Client: The target is small nuclear ribonucleoprotein G from Ustilaginomycotina.

Target sequence: MAKVSQPELKRFLDKRIAVNIQGGRKIQGTLRGFDMFLNLVVDEAIEQVHPEAGNPNVWQDGDRCGTVVVRGNSVTSLEALENVKTR

Starting minibinder: SESRAERVLRRYRRLMVRILRRNPDAVLRLSPEEARRLLALRRYVMENFSPEEIRRLLREVLEAVGDEDAVRAIFFVDGTPPGEDEEAVIDQ

A model of the two together, with the target as the first chain:
């Protein structure tokens, strides 16, 4: 609810995004759709993990999840991994 | 005998339950075929059934799964349509 509105999500359509999820999870993938509850359809999704010897702020690719639906009430933040038009 | 509409409703209910039982957390993993089928079946159901019938369907799914937020997520997400072969997926 306090995340992004539908107009903000529209500019991310078909772009690579990173989705931060409650419990410290992170998924990267291509945003294909969303609904009025901000649930997300993410294609070519890859769950991110911390390297064991790495910095806790460092992520690397983990499991490949394919197409996923991320529950909107679990999303903490969303960011673009590609340039999007600014205004 | 069972009508096409009733068959689609039953298939949609079964697909939702199967996906939700396999995915008990915040991320629902779908195969490409499941994603196409889910969205196509949802469109058919939304066009062919009353709101009361859809509520009854969702209660049946909820009774099978026990997670209202997950049922809402799988039903209400309006992902990118699979495109021009959506009707073929429903007929298969």
């Amino acid at each position: 609810m306090a995340k992004v509105s539908q107009p903000e999500l529209k500019r991310f359509l078909d772009k690579r995004i990173a989705v931060n999820i409650q419990g410290g999870r992170k998924i990267q993938g291509t945003l294909r759709g969303f609904d009025m509850f901000l649930n997300l359809v993410v294609d070519e999704a890859i769950e991110q993990v911390h390297p064991e010897a790495g910095n806790p702020n460092v992520w690397q690719d983990g499991d490949r999840c394919g197409t996923v639906v991320v529950r909107g009430n679990s999303v903490t933040s969303l960011e673009a991994l590609e340039n999007v038009k600014t205004r | 005998s069972e009508s096409r509409a009733e068959r689609v409703l039953r298939r949609y209910r079964r697909l939702m339950v199967r996906i939700l039982r396999r995915n008990p957390d915040a991320v629902l993993r779908l195969s490409p075929e499941e994603a196409r089928r889910l969205l196509a079946l949802r469109r058919y159901v939304m066009e062919n059934f009353s709101p009361e019938e859809i509520r009854r369907l969702l209660r049946e799914v909820l009774e099978a799964v026990g997670d209202e937020d997950a049922v809402r997520a799988i039903f209400f997400v309006d992902g990118t349509p699979p495109g021009e072969d959506e009707e073929a997926v429903i007929d298969q």

Consultant: Every structure and binding outcome here is predicted, and none is measured.

Client: The first mutant is D78→F. In binder helix 4, D78 only grazes target G33, F34 and D35. What happens?

Consultant: It outperforms the start in silico and becomes the parent, the design that further swaps build on. The pose shifts, F78 rests against target V41 and V69, and binder V77 gains contact with target F34. An aromatic ring probably suits those nonpolar valines better than a carboxylate does.

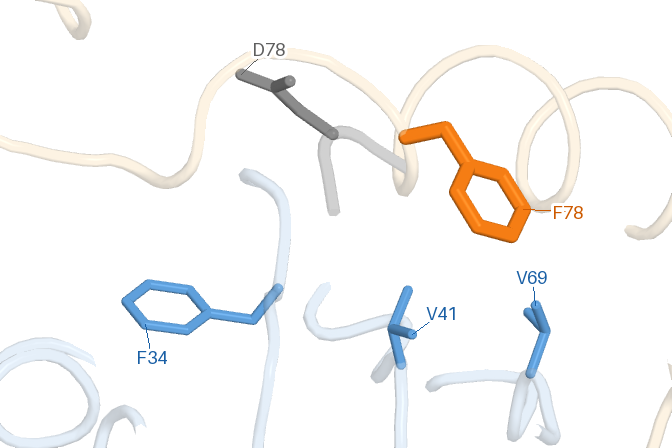
D78→F with target F34, V41 and V69; the old side chain is gray, the new one orange and target residues blue. In every panel, a dashed line is a polar contact in that particular model; only those that persist from model to model count as bonds in the text.

Client: What about D67→T/E84→K? Binder D67 forms a salt bridge with target R71, and E84 brushes target K10.

Consultant: The pair is expected to hurt, so the parent stays. Neither new residue holds a contact, and V77 loses target F34, though binder R42 and F76 gain contacts. Losing the salt bridge is a plausible cost, but the swaps aren't separated.

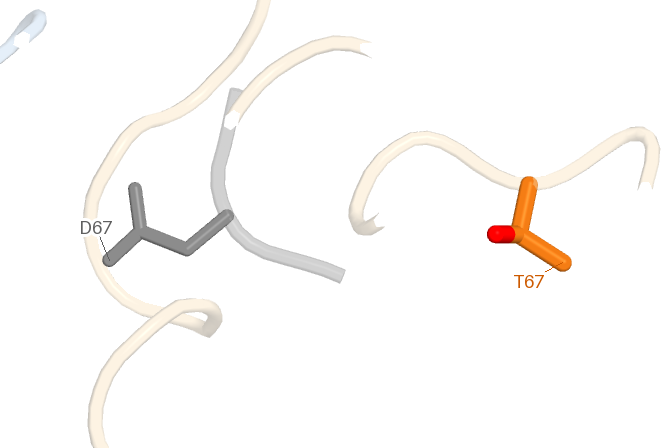
D67→T, with the old binder laid onto the new pose and no target residue near enough to draw.

Client: And L30→Q/E87→Y? On the binder's strand, L30 lies against target T67 and shares a backbone hydrogen bond with it. E87 has no stable contact.

Consultant: This mutant underperforms badly in silico and is dropped. It has no reliable pose to read contacts from. Polar glutamine may unsettle the strand pairing, though the tyrosine could also be responsible.

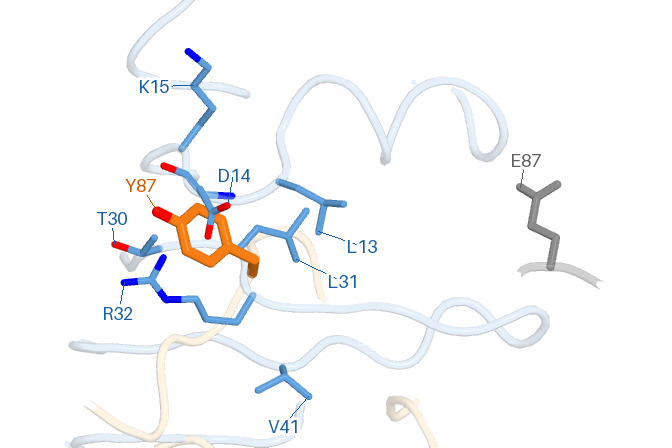
E87→Y, laid onto the parent's pose, with target L13, D14, K15, T30, L31, R32 and V41.

Client: How does I19→V/R37→L fare? These sit in binder helices 1 and 2, neither in steady contact with the target.

Consultant: It is expected to enhance affinity greatly, and it becomes the parent. The new residues make no steady contact either, so the interface doesn't explain the gain. An effect on the binder's own fold is possible.

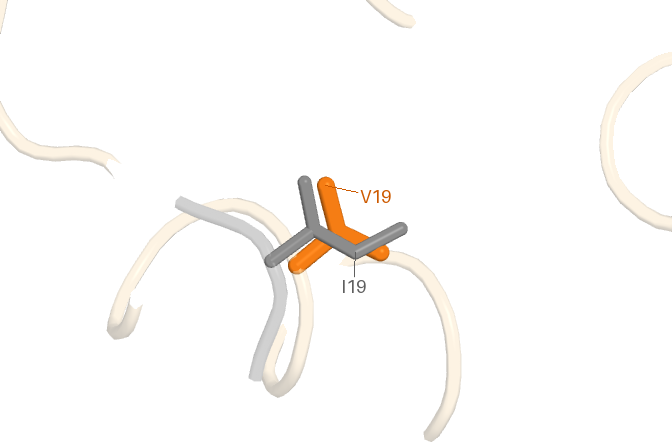
I19→V, with no target residue close enough to draw.

Client: L39→K is also in helix 2, where the leucine has no lasting target contact.

Consultant: Predicted affinity is about unchanged, and the parent stays. The lysine finds no partner on the target, which may be why its charge is tolerated.

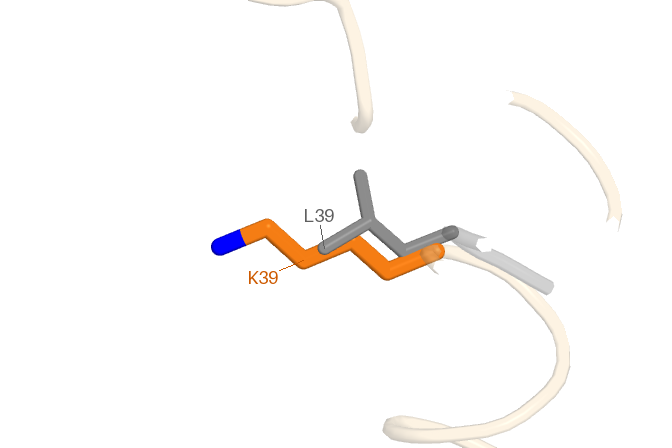
L39→K, with no target residue within drawing range.

Client: Take D25→E/A73→L/F78→Y/E86→A. Binder D25 pairs with target R25, A73 touches target N39, and F78 covers target V41 and V69. E86 has no regular partner.

Consultant: Together they are expected to hurt severely, and none is kept. No dependable pose emerges. Leucine might crowd the alanine's site, or tyrosine might bury a hydroxyl against the valines, but I can't single out either.

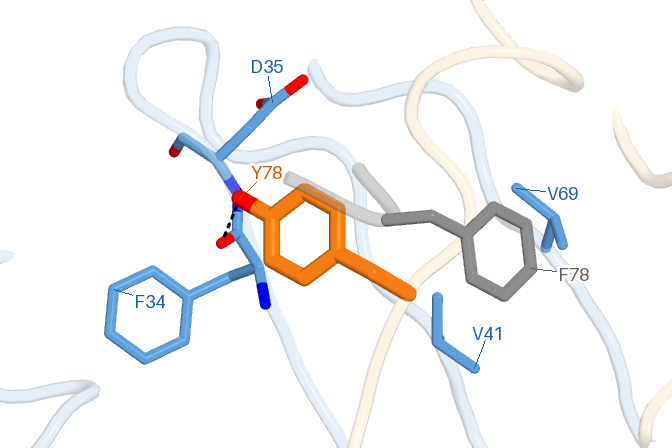
F78→Y with target F34, D35, V41 and V69.

Client: What does R55→E do? That arginine, in binder helix 3, makes no consistent target contact.

Consultant: It performs much like the parent in silico and isn't adopted. Glutamate doesn't engage the target either, so the charge here seems to matter little.

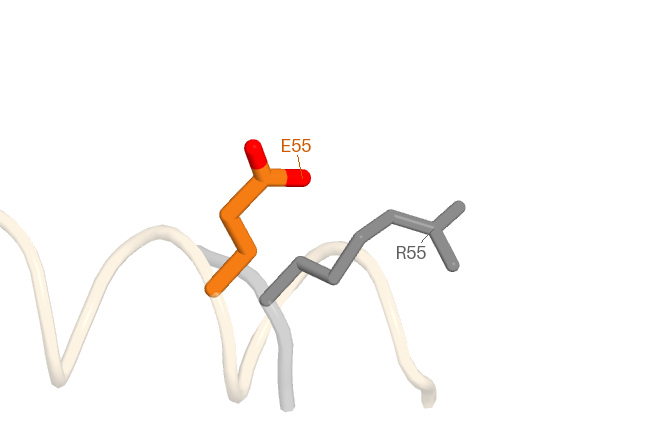
R55→E, with no target residue near enough to show.

Client: Next is E33→R/A35→V/L39→K/I90→L. Of these binder residues, only A35 in helix 2 holds a contact, with target T67.

Consultant: The combination is expected to help, and all four enter the parent. V35 still meets T67, while L90 in helix 5 reaches target M36 and F37. Binder L30 stops packing against T67, and binder F76 leaves M36. Added nonpolar surface at the interface may explain the gain, but only L39→K has appeared alone, and it is neutral.

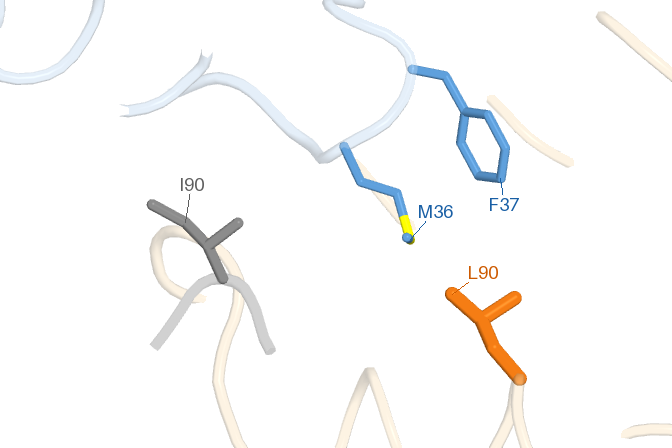
I90→L with target M36 and F37, the old binder laid onto the new pose.

Client: And L28→A? This binder strand residue shares a backbone hydrogen bond with target V69 and leans on V69 and R71.

Consultant: That swap is expected to reduce affinity sharply and is discarded. The binder can no longer be placed with confidence. Alanine can make the same backbone bond, so the leucine side chain probably helps hold the strand in position.

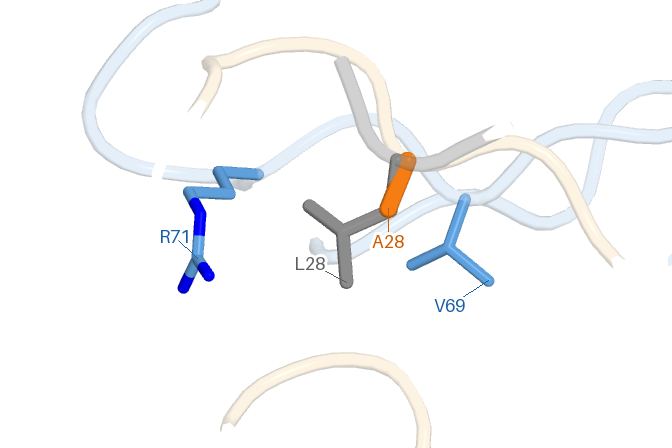
L28→A with target V69 and R71.

Client: Consider A26→I/L30→Q/A73→Q/V77→W. Binder A26 and L30 bond to the backbone of target R71 and T67, and A73 touches target N39. V77 nestles among target F34, N39, L40, V41 and V69, with a backbone hydrogen bond to D35.

Consultant: In silico it underperforms by a wide margin, so the parent stands. There is no trustworthy pose. Tryptophan may be too large for the valine's enclosed site, though any of the other swaps could contribute.

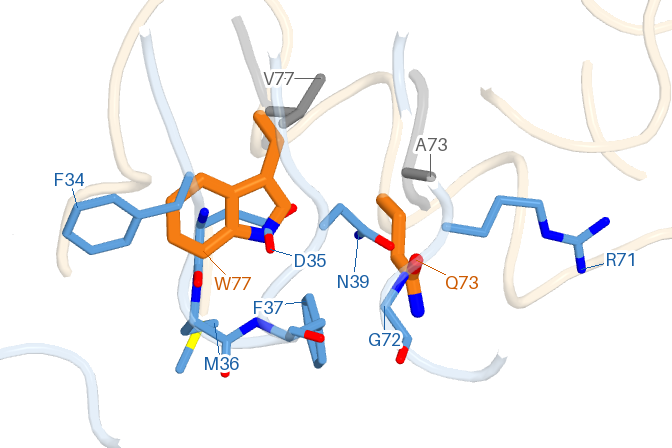
V77→W and A73→Q, laid onto the parent's pose, with target F34, D35, M36, F37, N39, R71 and G72.

Client: What about V77→L alone, in that same pocket?

Consultant: It is expected to hurt a great deal, and valine stays. Leucine touches target F34, D35, N39 and V41 but misses L40, V69 and the backbone bond. Binder F76 also loses target D35 and F37. The longer side chain seems to disturb how helix 4 sits.

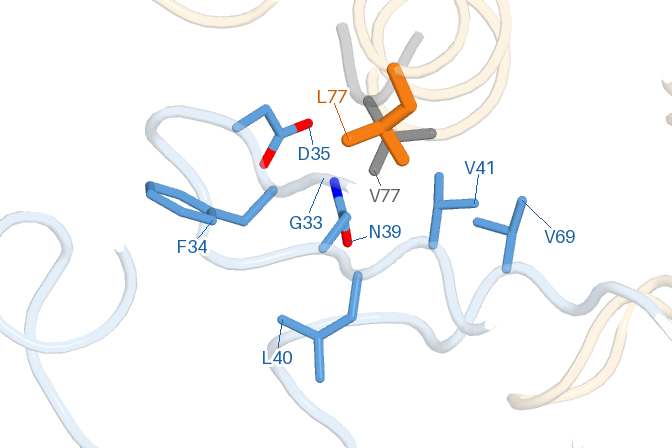
V77→L with target G33, F34, D35, N39, L40, V41 and V69.

Client: And A26→Y/V77→I? Binder A26 has its backbone bond to target R71, and V77 occupies the pocket.

Consultant: This mutant heavily underperforms the parent in silico and is set aside. Y26 keeps its bond, adds one to the backbone of target Q22, and touches target I21, R25, R71 and S74. I77 loses V69 and the bond to D35. Isoleucine's extra carbon may fit poorly, though tyrosine could share the blame despite its added contacts.

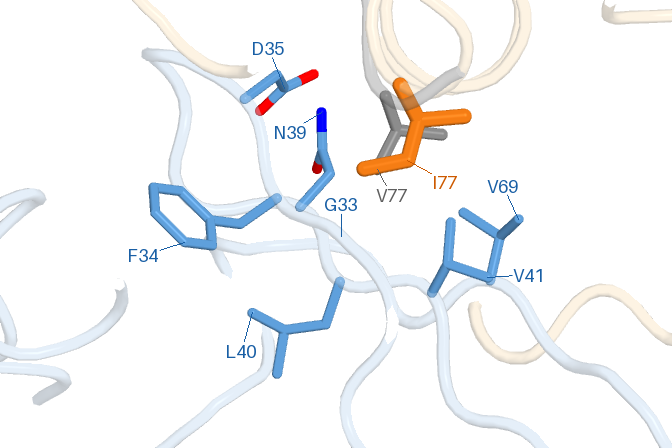
V77→I with target G33, F34, D35, N39, L40, V41 and V69.

Client: V77→A puts a smaller side chain in that pocket. How does it compare?

Consultant: It is expected to reduce affinity, though less than leucine, and isn't kept. Alanine retains only target N39, apparently leaving the pocket underfilled. Taken together, the mutants suggest a site sized for valine, where excess bulk costs more than a gap.

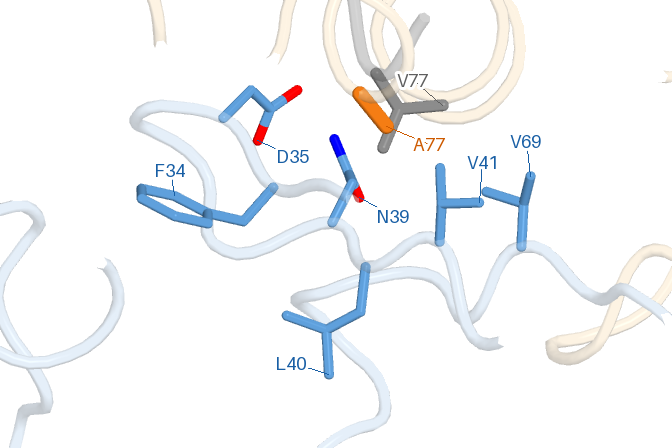
V77→A with target F34, D35, N39, L40, V41 and V69.

Client: What of R29→Y? On the binder's strand, R29 forms a salt bridge with target E47 and touches C65.

Consultant: Tyrosine outperforms arginine in silico, giving a new parent. Y29 hydrogen bonds to target R25 and E47 and lies against C65 and V68, although binder D25 loses its salt bridge to R25. A neutral hydroxyl can serve both charged neighbors while the ring covers nonpolar surface, which probably suits this mixed patch.

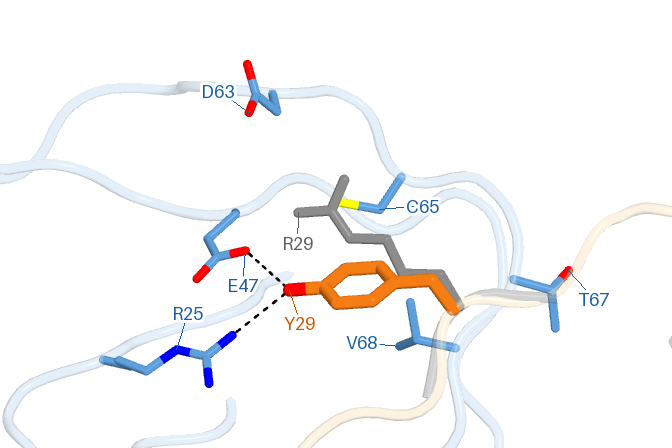
R29→Y with target R25, E47, D63, C65, T67 and V68.

Client: Then P24→K/F76→L/G79→W/L90→F? Binder loop residues P24 and G79 skim target R71 and F34, respectively. F76 rests on target D35 and F37, and L90 on M36.

Consultant: The set is expected to reduce affinity greatly and is dropped. None of the new residues holds a target contact. Binder D25 regains its salt bridge, but it and V77 lose their backbone bonds. Removing the F76 ring may contribute, but that swap isn't isolated.

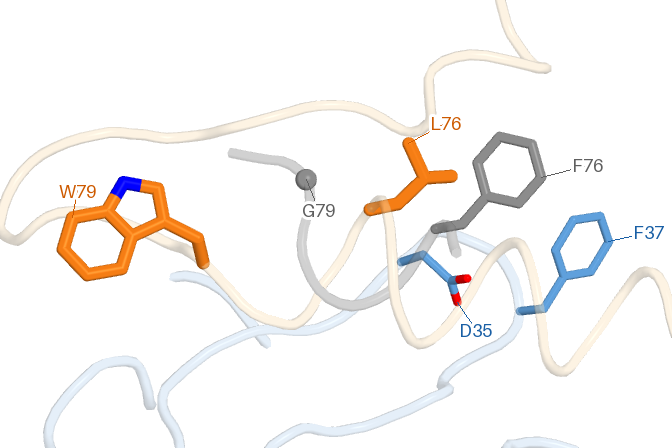
F76→L and G79→W with target D35 and F37.

Client: What does L90→F do by itself, replacing the leucine on target M36?

Consultant: It roughly matches the parent in silico, and leucine stays. F90 has no steady contact, so touching M36 looks dispensable. The previous mutant's loss therefore probably involves its other swaps.

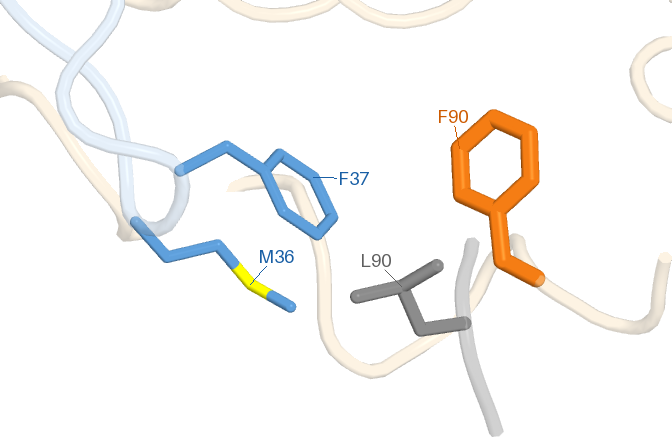
L90→F with target M36 and F37.

Client: How about D25→P/Y29→S/D69→P/F76→V? Binder D25 and D69 hydrogen bond to target R71 and N73. Y29 engages target R25, E47, C65 and V68, and F76 meets target D35 and F37.

Consultant: They are expected to hurt badly, so the parent is retained. No convincing pose forms. Proline restricts the backbone and removes its amide hydrogen, while serine and valine give up aromatic surface. Any of these could matter.

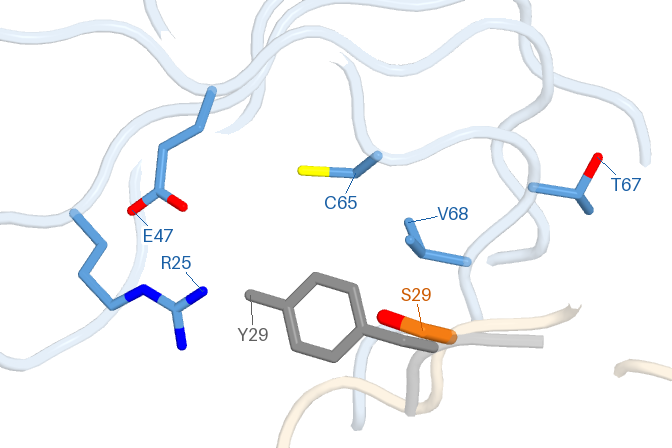
Y29→S with target R25, E47, C65, T67 and V68.

Client: And A73→R, where the helix 4 alanine sits against target N39?

Consultant: It underperforms severely in silico, and alanine stays. Arginine reaches target N39, V69 and R71, placing its positive charge beside R71's. Binder D25, D69 and F76 lose contacts with target R71, N73 and F37, respectively. Repulsion and crowding are both likely.

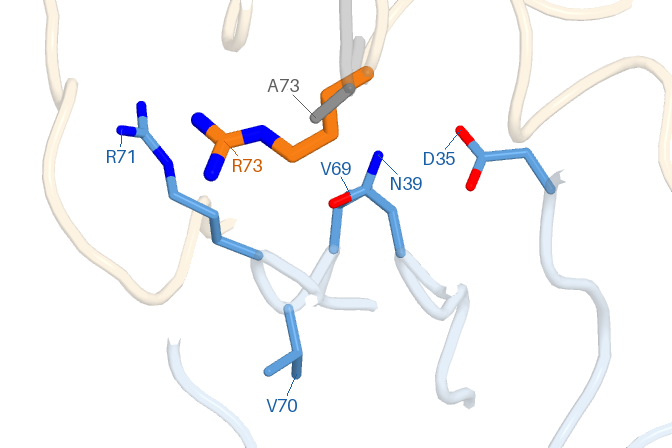
A73→R with target D35, N39, V69, V70 and R71.

Client: What about Y29→R/F76→L? Y29 bonds to target R25 and E47 and touches C65 and V68, while F76 lies on target D35 and F37.

Consultant: This pair is expected to reduce affinity and isn't adopted. R29 keeps only C65, while L76 still touches D35 and F37. Binder D25 recovers its salt bridge, but it and V77 lose backbone bonds, and L28 stops packing against target V69. Undoing the helpful tyrosine could be enough to explain the loss, so leucine's share is unclear.

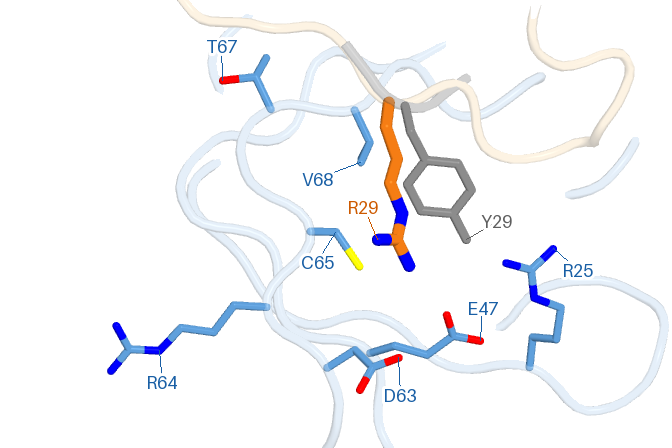
Y29→R with target R25, E47, D63, R64, C65, T67 and V68.

Client: Which design comes out best overall?

Consultant: The parent carrying I19→V/R29→Y/E33→R/A35→V/R37→L/L39→K/D78→F/I90→L. It far outperforms the start in silico, and its interface is predicted with confidence.

Final sequence: SESRAERVLRRYRRLMVRVLRRNPDAVLYLSPREVRLLKALRRYVMENFSPEEIRRLLREVLEAVGDEDAVRAIFFVFGTPPGEDEEAVLDQ

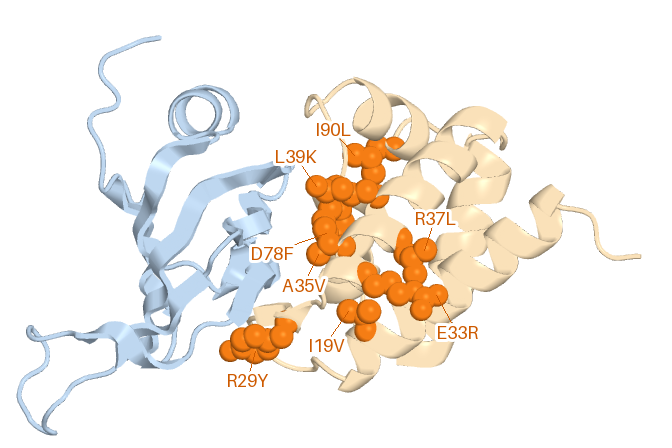
The whole final complex, with the target pale blue, the binder pale orange and side chains that differ from the start as orange spheres.

Client: So what does this target want from a binder?

Consultant: The predictions favor two main elements. One is a stretch whose backbone pairs with the target's, through binder A26, L28 and L30 opposite target R71, V69 and T67. Its side chains count too: V27 lies on target I27 and V68, position 28 prefers leucine's bulk to alanine, and 29 prefers tyrosine to arginine between target R25 and E47.

The other is helix 4, lying across a largely nonpolar patch. The models favor valine at 77 over both alanine and leucine, phenylalanine over aspartate at 78 against target V41 and V69, and alanine over arginine at 73. Binder F76 covers target F37, while D67 and D69 supply polar contacts to target R71 and N73, though none of those three is changed alone.

The predictions argue against resizing V77, trimming L28, or placing a bulky positive residue beside target R71. Binder positions 39, 55 and 90 tolerate the single swaps tried. Residues outside the interface also deserve attention, since I19→V/R37→L brings a large predicted gain without any steady target contact.